Shaping a minibinder against a LuxR family regulator

The target is a LuxR family transcriptional regulator from Pseudomonadota, or possibly one domain of it. The site spans several strands and their loops, mixing hydrophobic patches with charged side chains.

Target sequence: MKWLSSTLVAISLALAGPAYSEPIGHSGLIGKWAVDVSRLPIPAEVRPKSVSVTFAEAEGGRLFTRVEVVDPNGAVLYAESVAELNGTPVVVKGNLEADTAAVSMPAPGVLVMQLSRAGVPGSTRIYTVAADRKSMTETAANFGEDGRPVMRTHQFSRVQ

The starting minibinder, 63 residues long: GPEEAGAQMREIIRELMKEGHVGAVVFLAYLFPYPFYLALKQMKREDPEEYERVVAVVEKYKV

Folding the sequences together gives this model.
């Protein structure tokens, strides 16, 4: 009787709220998405085994987000949060970039996530779901040393 | 602030290096360049041997 408990609980809680107040569900964002790691510009021997992001509806119309990276030796790095879609900052759990996130949905199929750590700006990540709802682009806007802009784009395919 | 952010990222890097997860360290440098840079700055100032070990990993696998 063991489901993927946190995911099932989050889905169950969202369905227990206002029954048909699911704006997130109509965006095509909800589900699990995976990067084709073979296309990452990282040598094969150190390339992650997997990079995924899960978006799920949470209670009160909030968005559950989990990013998971599995390295070649099986270590799991992750980031998890539950956020309103109005830009209100929330705590991020995990061991990736951020301890704080703010999320908004400016258009159907477009999610903007702003990240920080200890009050220092991290990246802004923009997720855009394709019209067919089977692929998603992440545009990551970062800064490197000296404040130099660093932009990266990653393509995700829907796994669920 | 920058010191605390660097210290937090440095601790993540230290744990990964200790367990031999060099791929994860390279991936953090790729995905999160600014927090990684803050951690490197702190290492260079406070523990040059730690700094050199991490830089060697990143430079070995740099694309």
């Amino acid at each position: 009787m063991k489901w993927l408990s946190s995911t099932l609980v989050a889905i169950s809680l969202a369905l227990a709220g206002p029954a048909y107040s699911e704006p997130i569900g109509h965006s095509g964002l909800i589900g699990k998405w995976a990067v084709d790691v073979s296309r990452l510009p990282i040598p094969a021997e150190v390339r992650p085994k997997s990079v995924s992001v899960t978006f799920a509806e949470a209670e009160g119309g909030r968005l559950f987000t989990r990013v998971e990276v599995v390295d070649p030796n099986g270590a799991v790095l992750y980031a998890e949060s539950v956020a309103e879609l109005n830009g209100t900052p929330v705590v991020v759990k995990g061991n990736l970039e951020a301890d704080t996130a703010a999320v908004s949905m400016p258009a159907p199929g477009v999610l903007v996530m702003q990240l920080s750590r200890a009050g220092v700006p991290g990246s802004t990540r923009i997720y855009t779901v394709a019209a067919d709802r089977k692929s998603m682009t992440e545009t990551a806007a970062n800064f490197g040393e000296d404040g130099r802009p660093v932009m990266r784009t990653h393509q995700f395919s829907r796994v669920q | 602030g920058p010191e605390e952010a660097g210290a937090q990222m440095r601790e993540i890097i230290r744990e990964l290096m200790k367990e031999g997860h060099v791929g994860a360290v390279v991936f953090l440098a790729y995905l999160f360049p600014y927090p990684f840079y803050l951690a490197l700055k702190q290492m260079k100032r406070e523990d040059p041997e730690e700094y050199e070990r991490v830089v060697a990993v990143v430079e070995k696998y740099k694309v």

Every structure and binding outcome here is a computed prediction, and none comes from an assay.

At the start, the binder's first helix lies against target R117, A118 and V120. Its second helix sets F27 and Y30 near target I42, its third meets target N142 and E145, and its tail rests by target P43. Each trial changes the incumbent, the best design so far, and is compared with it.

What does E11K do to the strength of the complex? Nothing notable, by prediction. Neither side chain at this first-helix position keeps a lasting contact with the target, which may be why reversing the charge matters so little. The starting design remains the incumbent.

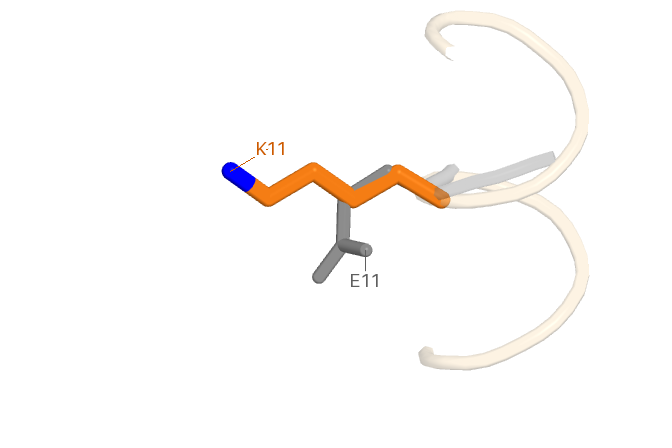
E11K, with the old side chain gray and the new one orange; target residues, blue in close-ups, are too distant to appear here. The close-ups each come from a single predicted structure, whose polar contacts are dashed; the discussion ignores those that don't recur across predictions.

Suppose M9W, H21Y and Y30L go in together: what happens to binding? It probably weakens. W9 gains packing against target L96, E97 and R117, but Y21 gives up the hydrogen bond to target D71. L30 keeps only target I42, losing the tyrosine's contact with P41 and the hydrogen bonds to R152 and H154. Those losses plausibly outweigh the gain, though no one change can be singled out.

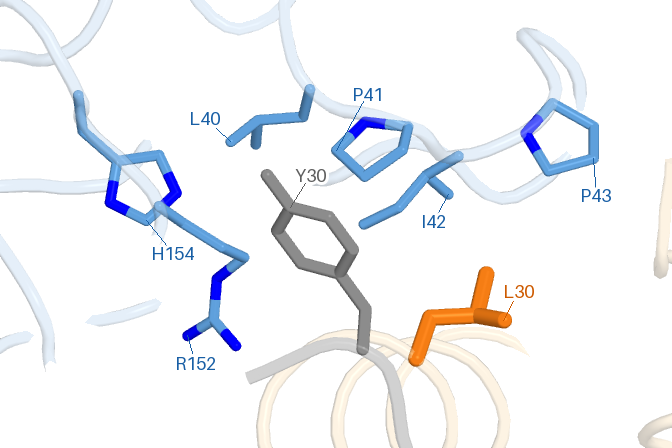
Y30L beside target P41, I42, R152 and H154.

What's the likely effect of I12Y, L31N and P33V? A predicted loss in binding. Y12 still meets target N95, N31 adds a hydrogen bond to target R125, and V33 reaches target V150. Elsewhere, however, binder H21 loses its bond to target D71, and binder F27 leaves target I42. The new contacts may come at the expense of the wider fit.

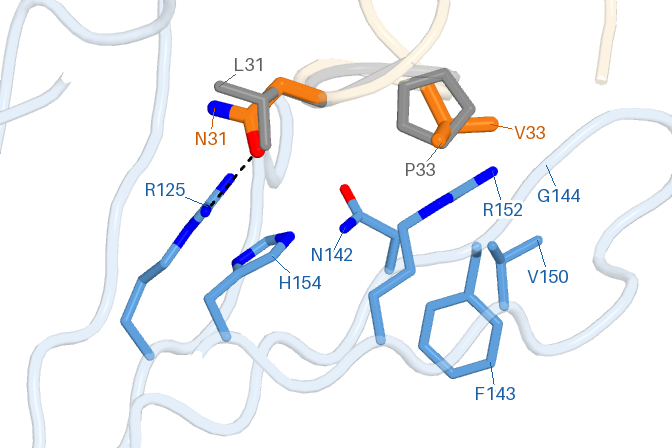
P33V and L31N near target R125, N142 and V150.

What do P2E, K18E and P35I do to the complex? They strengthen it greatly in the model, and this becomes the incumbent. In the third helix, P35 only grazes target E97, whereas I35 lies against target R117, whose long side chain offers a nonpolar surface. E2 loosens the contact with target V120, and position 18 has no steady partner either way. The isoleucine is a tempting explanation, but the added negative charge could also contribute.

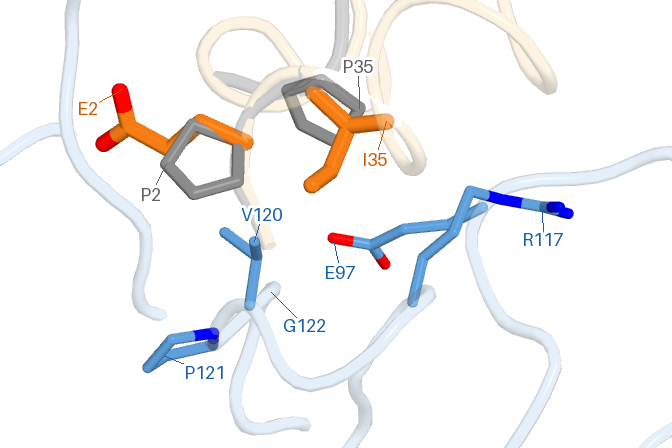
P35I and P2E with target E97, R117 and V120.

Suppose G20A, H21F and F27Q are introduced: how does binding respond? It probably weakens sharply. Binder F27 occupies a hydrophobic patch of target I42, P48, V51 and V69. Glutamine retains only P48 of these, while hydrogen bonding to the backbone of target V46. F21 drops the contact with target D71, and A20 loses a faint one with target N73. A polar amide on an oily patch is one plausible cost.

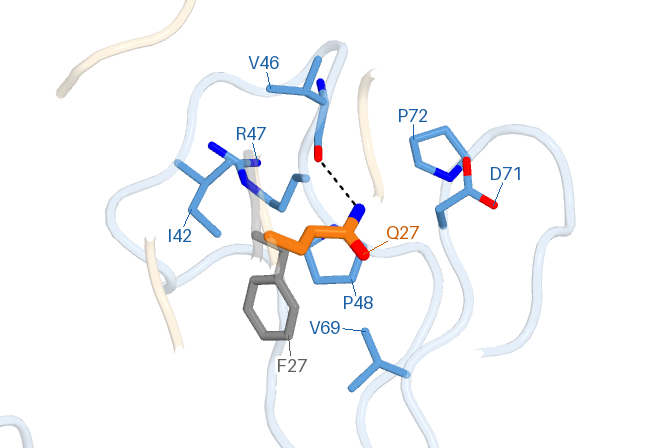
F27Q among target I42, V46, P48 and V69.

What's the likely effect of F32S? A predicted gain in binding, and the change is carried forward. In the loop after the second helix, phenylalanine leans on target L96 and E97. Serine hydrogen bonds to E97, while binder L28 and L31 take over the packing against L96. A small hydroxyl side chain seems to suit the acidic neighbor and may let the leucines settle closer.

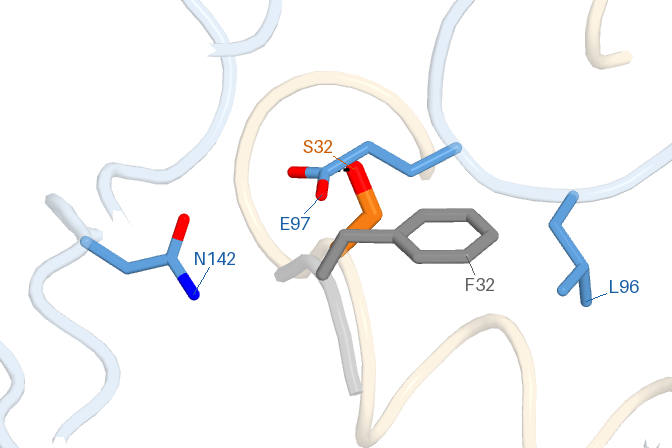
F32S beside target L96, E97 and N142.

What does S32T do to the strength of the complex? Nothing of note is predicted. Threonine also carries a hydroxyl and keeps both the packing and the hydrogen bond with target E97. Its extra methyl group finds no new partner, and serine stays.

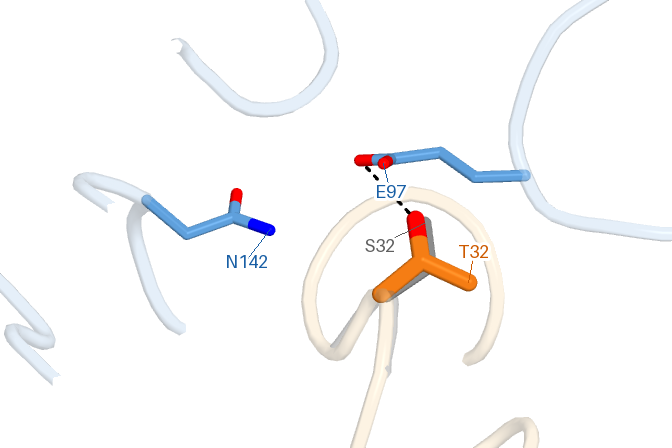
S32T next to target E97 and N142.

Suppose the binder takes P33Y: what happens to binding? It probably becomes much weaker. Proline, at the start of the third helix, rests on target N142. Tyrosine adds target V150 and R152, even hydrogen bonding to the arginine, but the binder shifts, parting its L16 from target L77 and its L31 from target L96. The ring may be too bulky for the original seating.

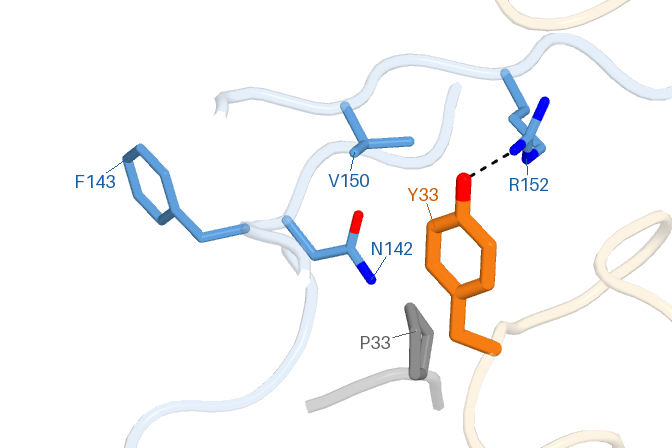
P33Y with target N142, V150 and R152.

What's the likely effect of V63I? Likely no real change. The binder's terminal valine touches target P41, I42 and P43, while isoleucine merely brushes the first two. This suggests that close packing at the chain's tip contributes little.

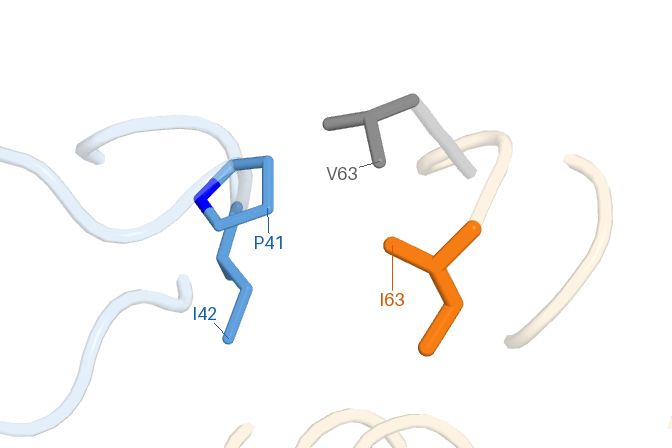
V63I near target P41 and I42, with the old binder overlaid on the new pose.

What does E4L do to the complex? Its predicted strength hardly moves. Glutamate and leucine both lie against target A118 from the first helix, so this contact appears not to depend on charge.

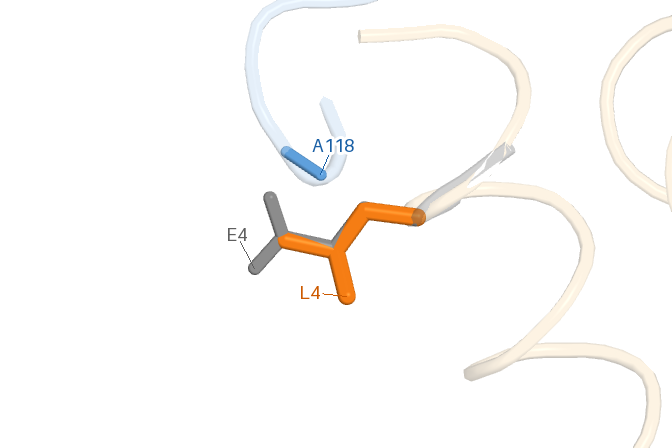
E4L beside target A118.

Suppose A5W, I12A and L31Q are made together: how does binding fare? It is expected to fall steeply. W5 extends to target P121, but A12 no longer reaches target N95. Q31 keeps its backbone hydrogen bonds yet leaves target L96, as does binder L28, and binder S32 loses its bond to target E97. Lost hydrophobic packing could be responsible, as could crowding by the tryptophan.

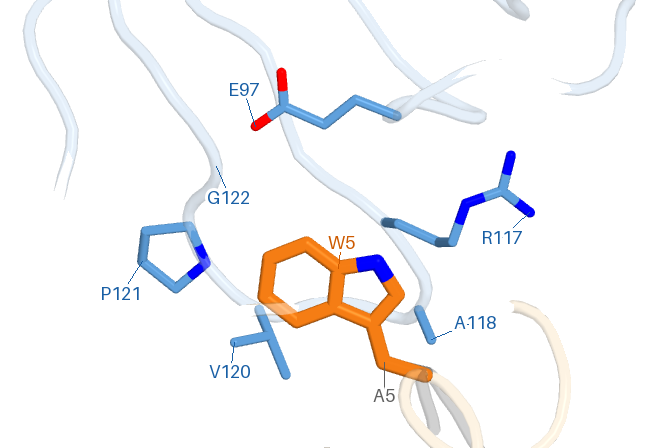
A5W against target R117, V120 and P121.

What's the likely effect of E4F, G23V and S32K? A large predicted loss. F4 keeps the contact with target A118. In the second helix, V23 presses on target V46, R47, P48, D71 and P72, where glycine only skims the surface, and neighboring binder A24 loses D71. K32 forms no salt bridge with target E97 and forfeits serine's hydrogen bond. Extra bulk at 23 or 32 may disturb the fit.

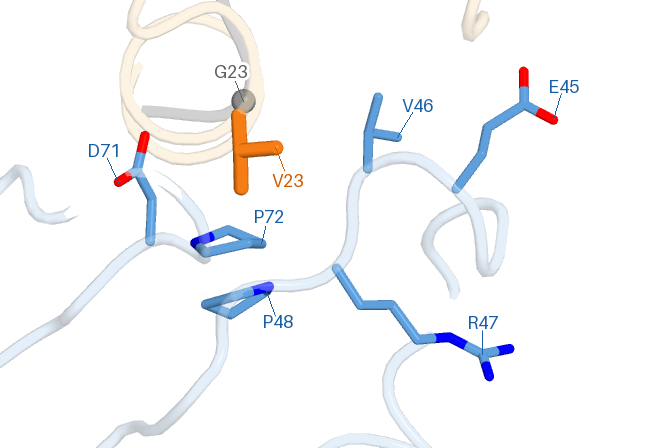
G23V among target V46, R47, P48, D71 and P72.

What does G20Q do to the strength of the complex? Very little, as modelled. This loop position gains a backbone hydrogen bond to target N73, while binder L31 loses one to target N142, perhaps an even trade.

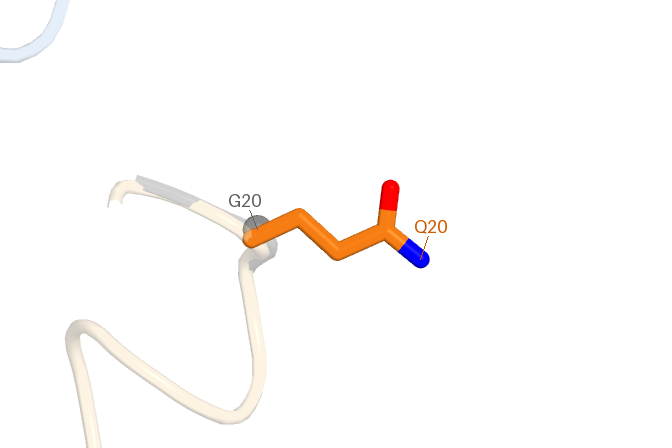
G20Q, with no target residue near enough to be drawn.

Suppose E2L is introduced: what happens to binding? Probably little at all. Leucine sits more closely on target V120 than glutamate does, but binder L38 lets go of that same valine and binder Y34 leaves target E145. Packing seems to be redistributed without a net gain.

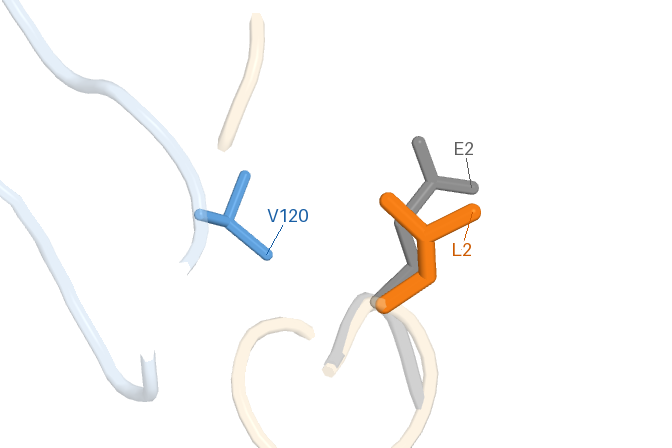
E2L beside target V120.

What's the likely effect of F27V? No real change is expected. Valine keeps target P48 and V69 but misses I42 and V51, so a smaller hydrophobic group apparently suffices. Binder S32 also loses its bond to target E97, and binder L31 its contact with target L96, suggesting that neither alone explains the benefit of F32S.

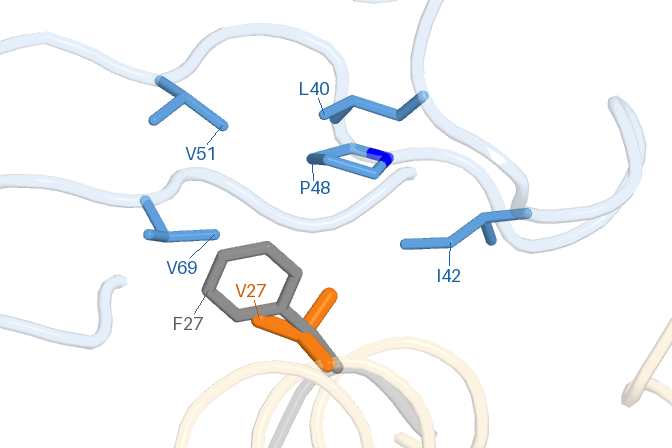
F27V with target I42, P48, V51 and V69.

What do A5V, I12H and A24K do to the complex? They are predicted to weaken it severely. V5 adds target A118, H12 bonds to the backbone of target N95, and K24 forms a salt bridge with target D71. Meanwhile binder Q8, L16 and H21 lose their packing against target R117, L77 and D71, respectively. Enlarging two interface alanines may push their neighbors away, though the changes cannot be separated.

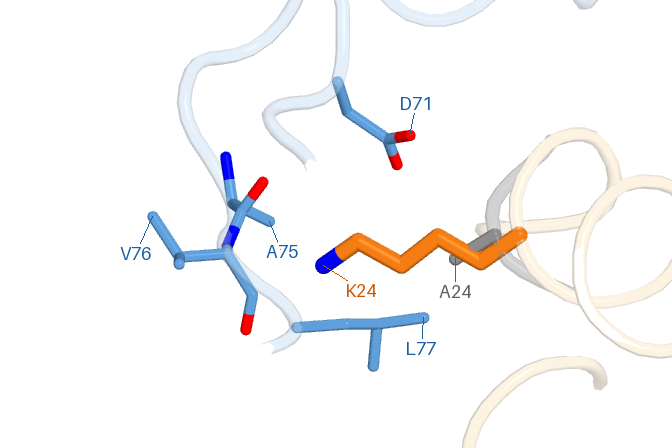
A24K near target D71, A75 and L77.

Suppose H21S goes into the binder: how does binding respond? It probably stays much the same. Histidine rests on target D71 and A75, which serine hardly reaches. The ring therefore looks dispensable, a caution against blaming earlier losses on its missing contacts.

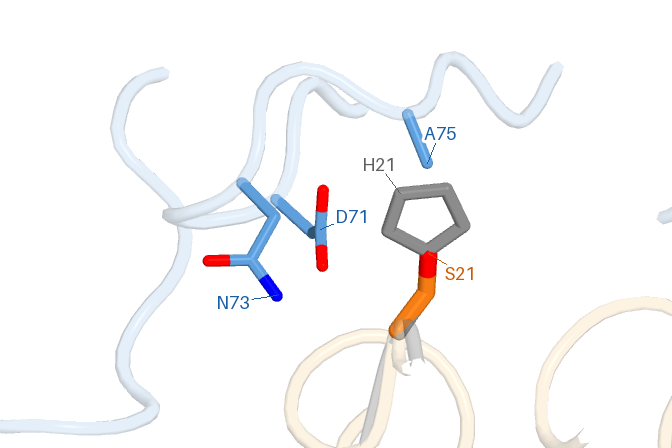
H21S beside target D71, N73 and A75.

The best design overall carries P2E, K18E, F32S and P35I. It is predicted to bind far better than the start, with a confidently modelled interface.

Final sequence: GEEEAGAQMREIIRELMEEGHVGAVVFLAYLSPYIFYLALKQMKREDPEEYERVVAVVEKYKV

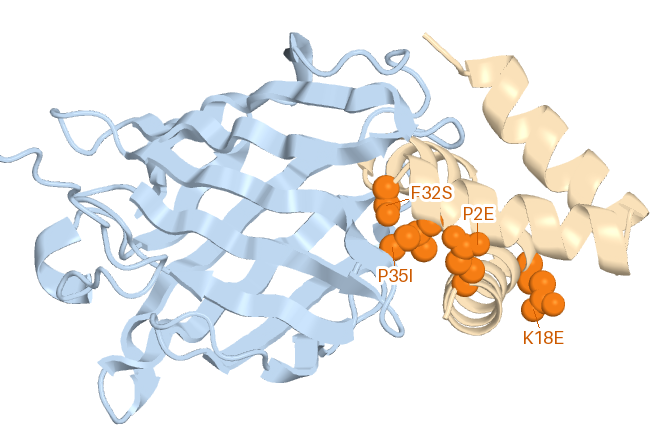
The final complex, with the target pale blue, the binder pale orange and the side chains that differ from the start as orange spheres.

The predictions favor an interface built around the binder's second helix: hydrophobic side chains at 28 and 31 for target L96, phenylalanine or valine at 27 for the patch around target P48 and V69, and tyrosine at 30 for target R152 and H154. Just beyond, the clearest single-change evidence favors serine or threonine at 32, facing target E97, and proline over tyrosine at 33. Isoleucine at 35, against target R117, is favored as part of a set with glutamates at 2 and 18.

The predictions discourage bulk at binder positions 5, 23 and 24 and polar replacements at 27 and 31, although these lessons, like the one for Y30, come from combined changes. Binder positions 2, 4, 11, 20, 21 and 63 tolerate the single changes tried. Above all, the models favor preserving the overall fit, since a new hydrogen bond or salt bridge repeatedly fails to help when the surrounding packing is lost.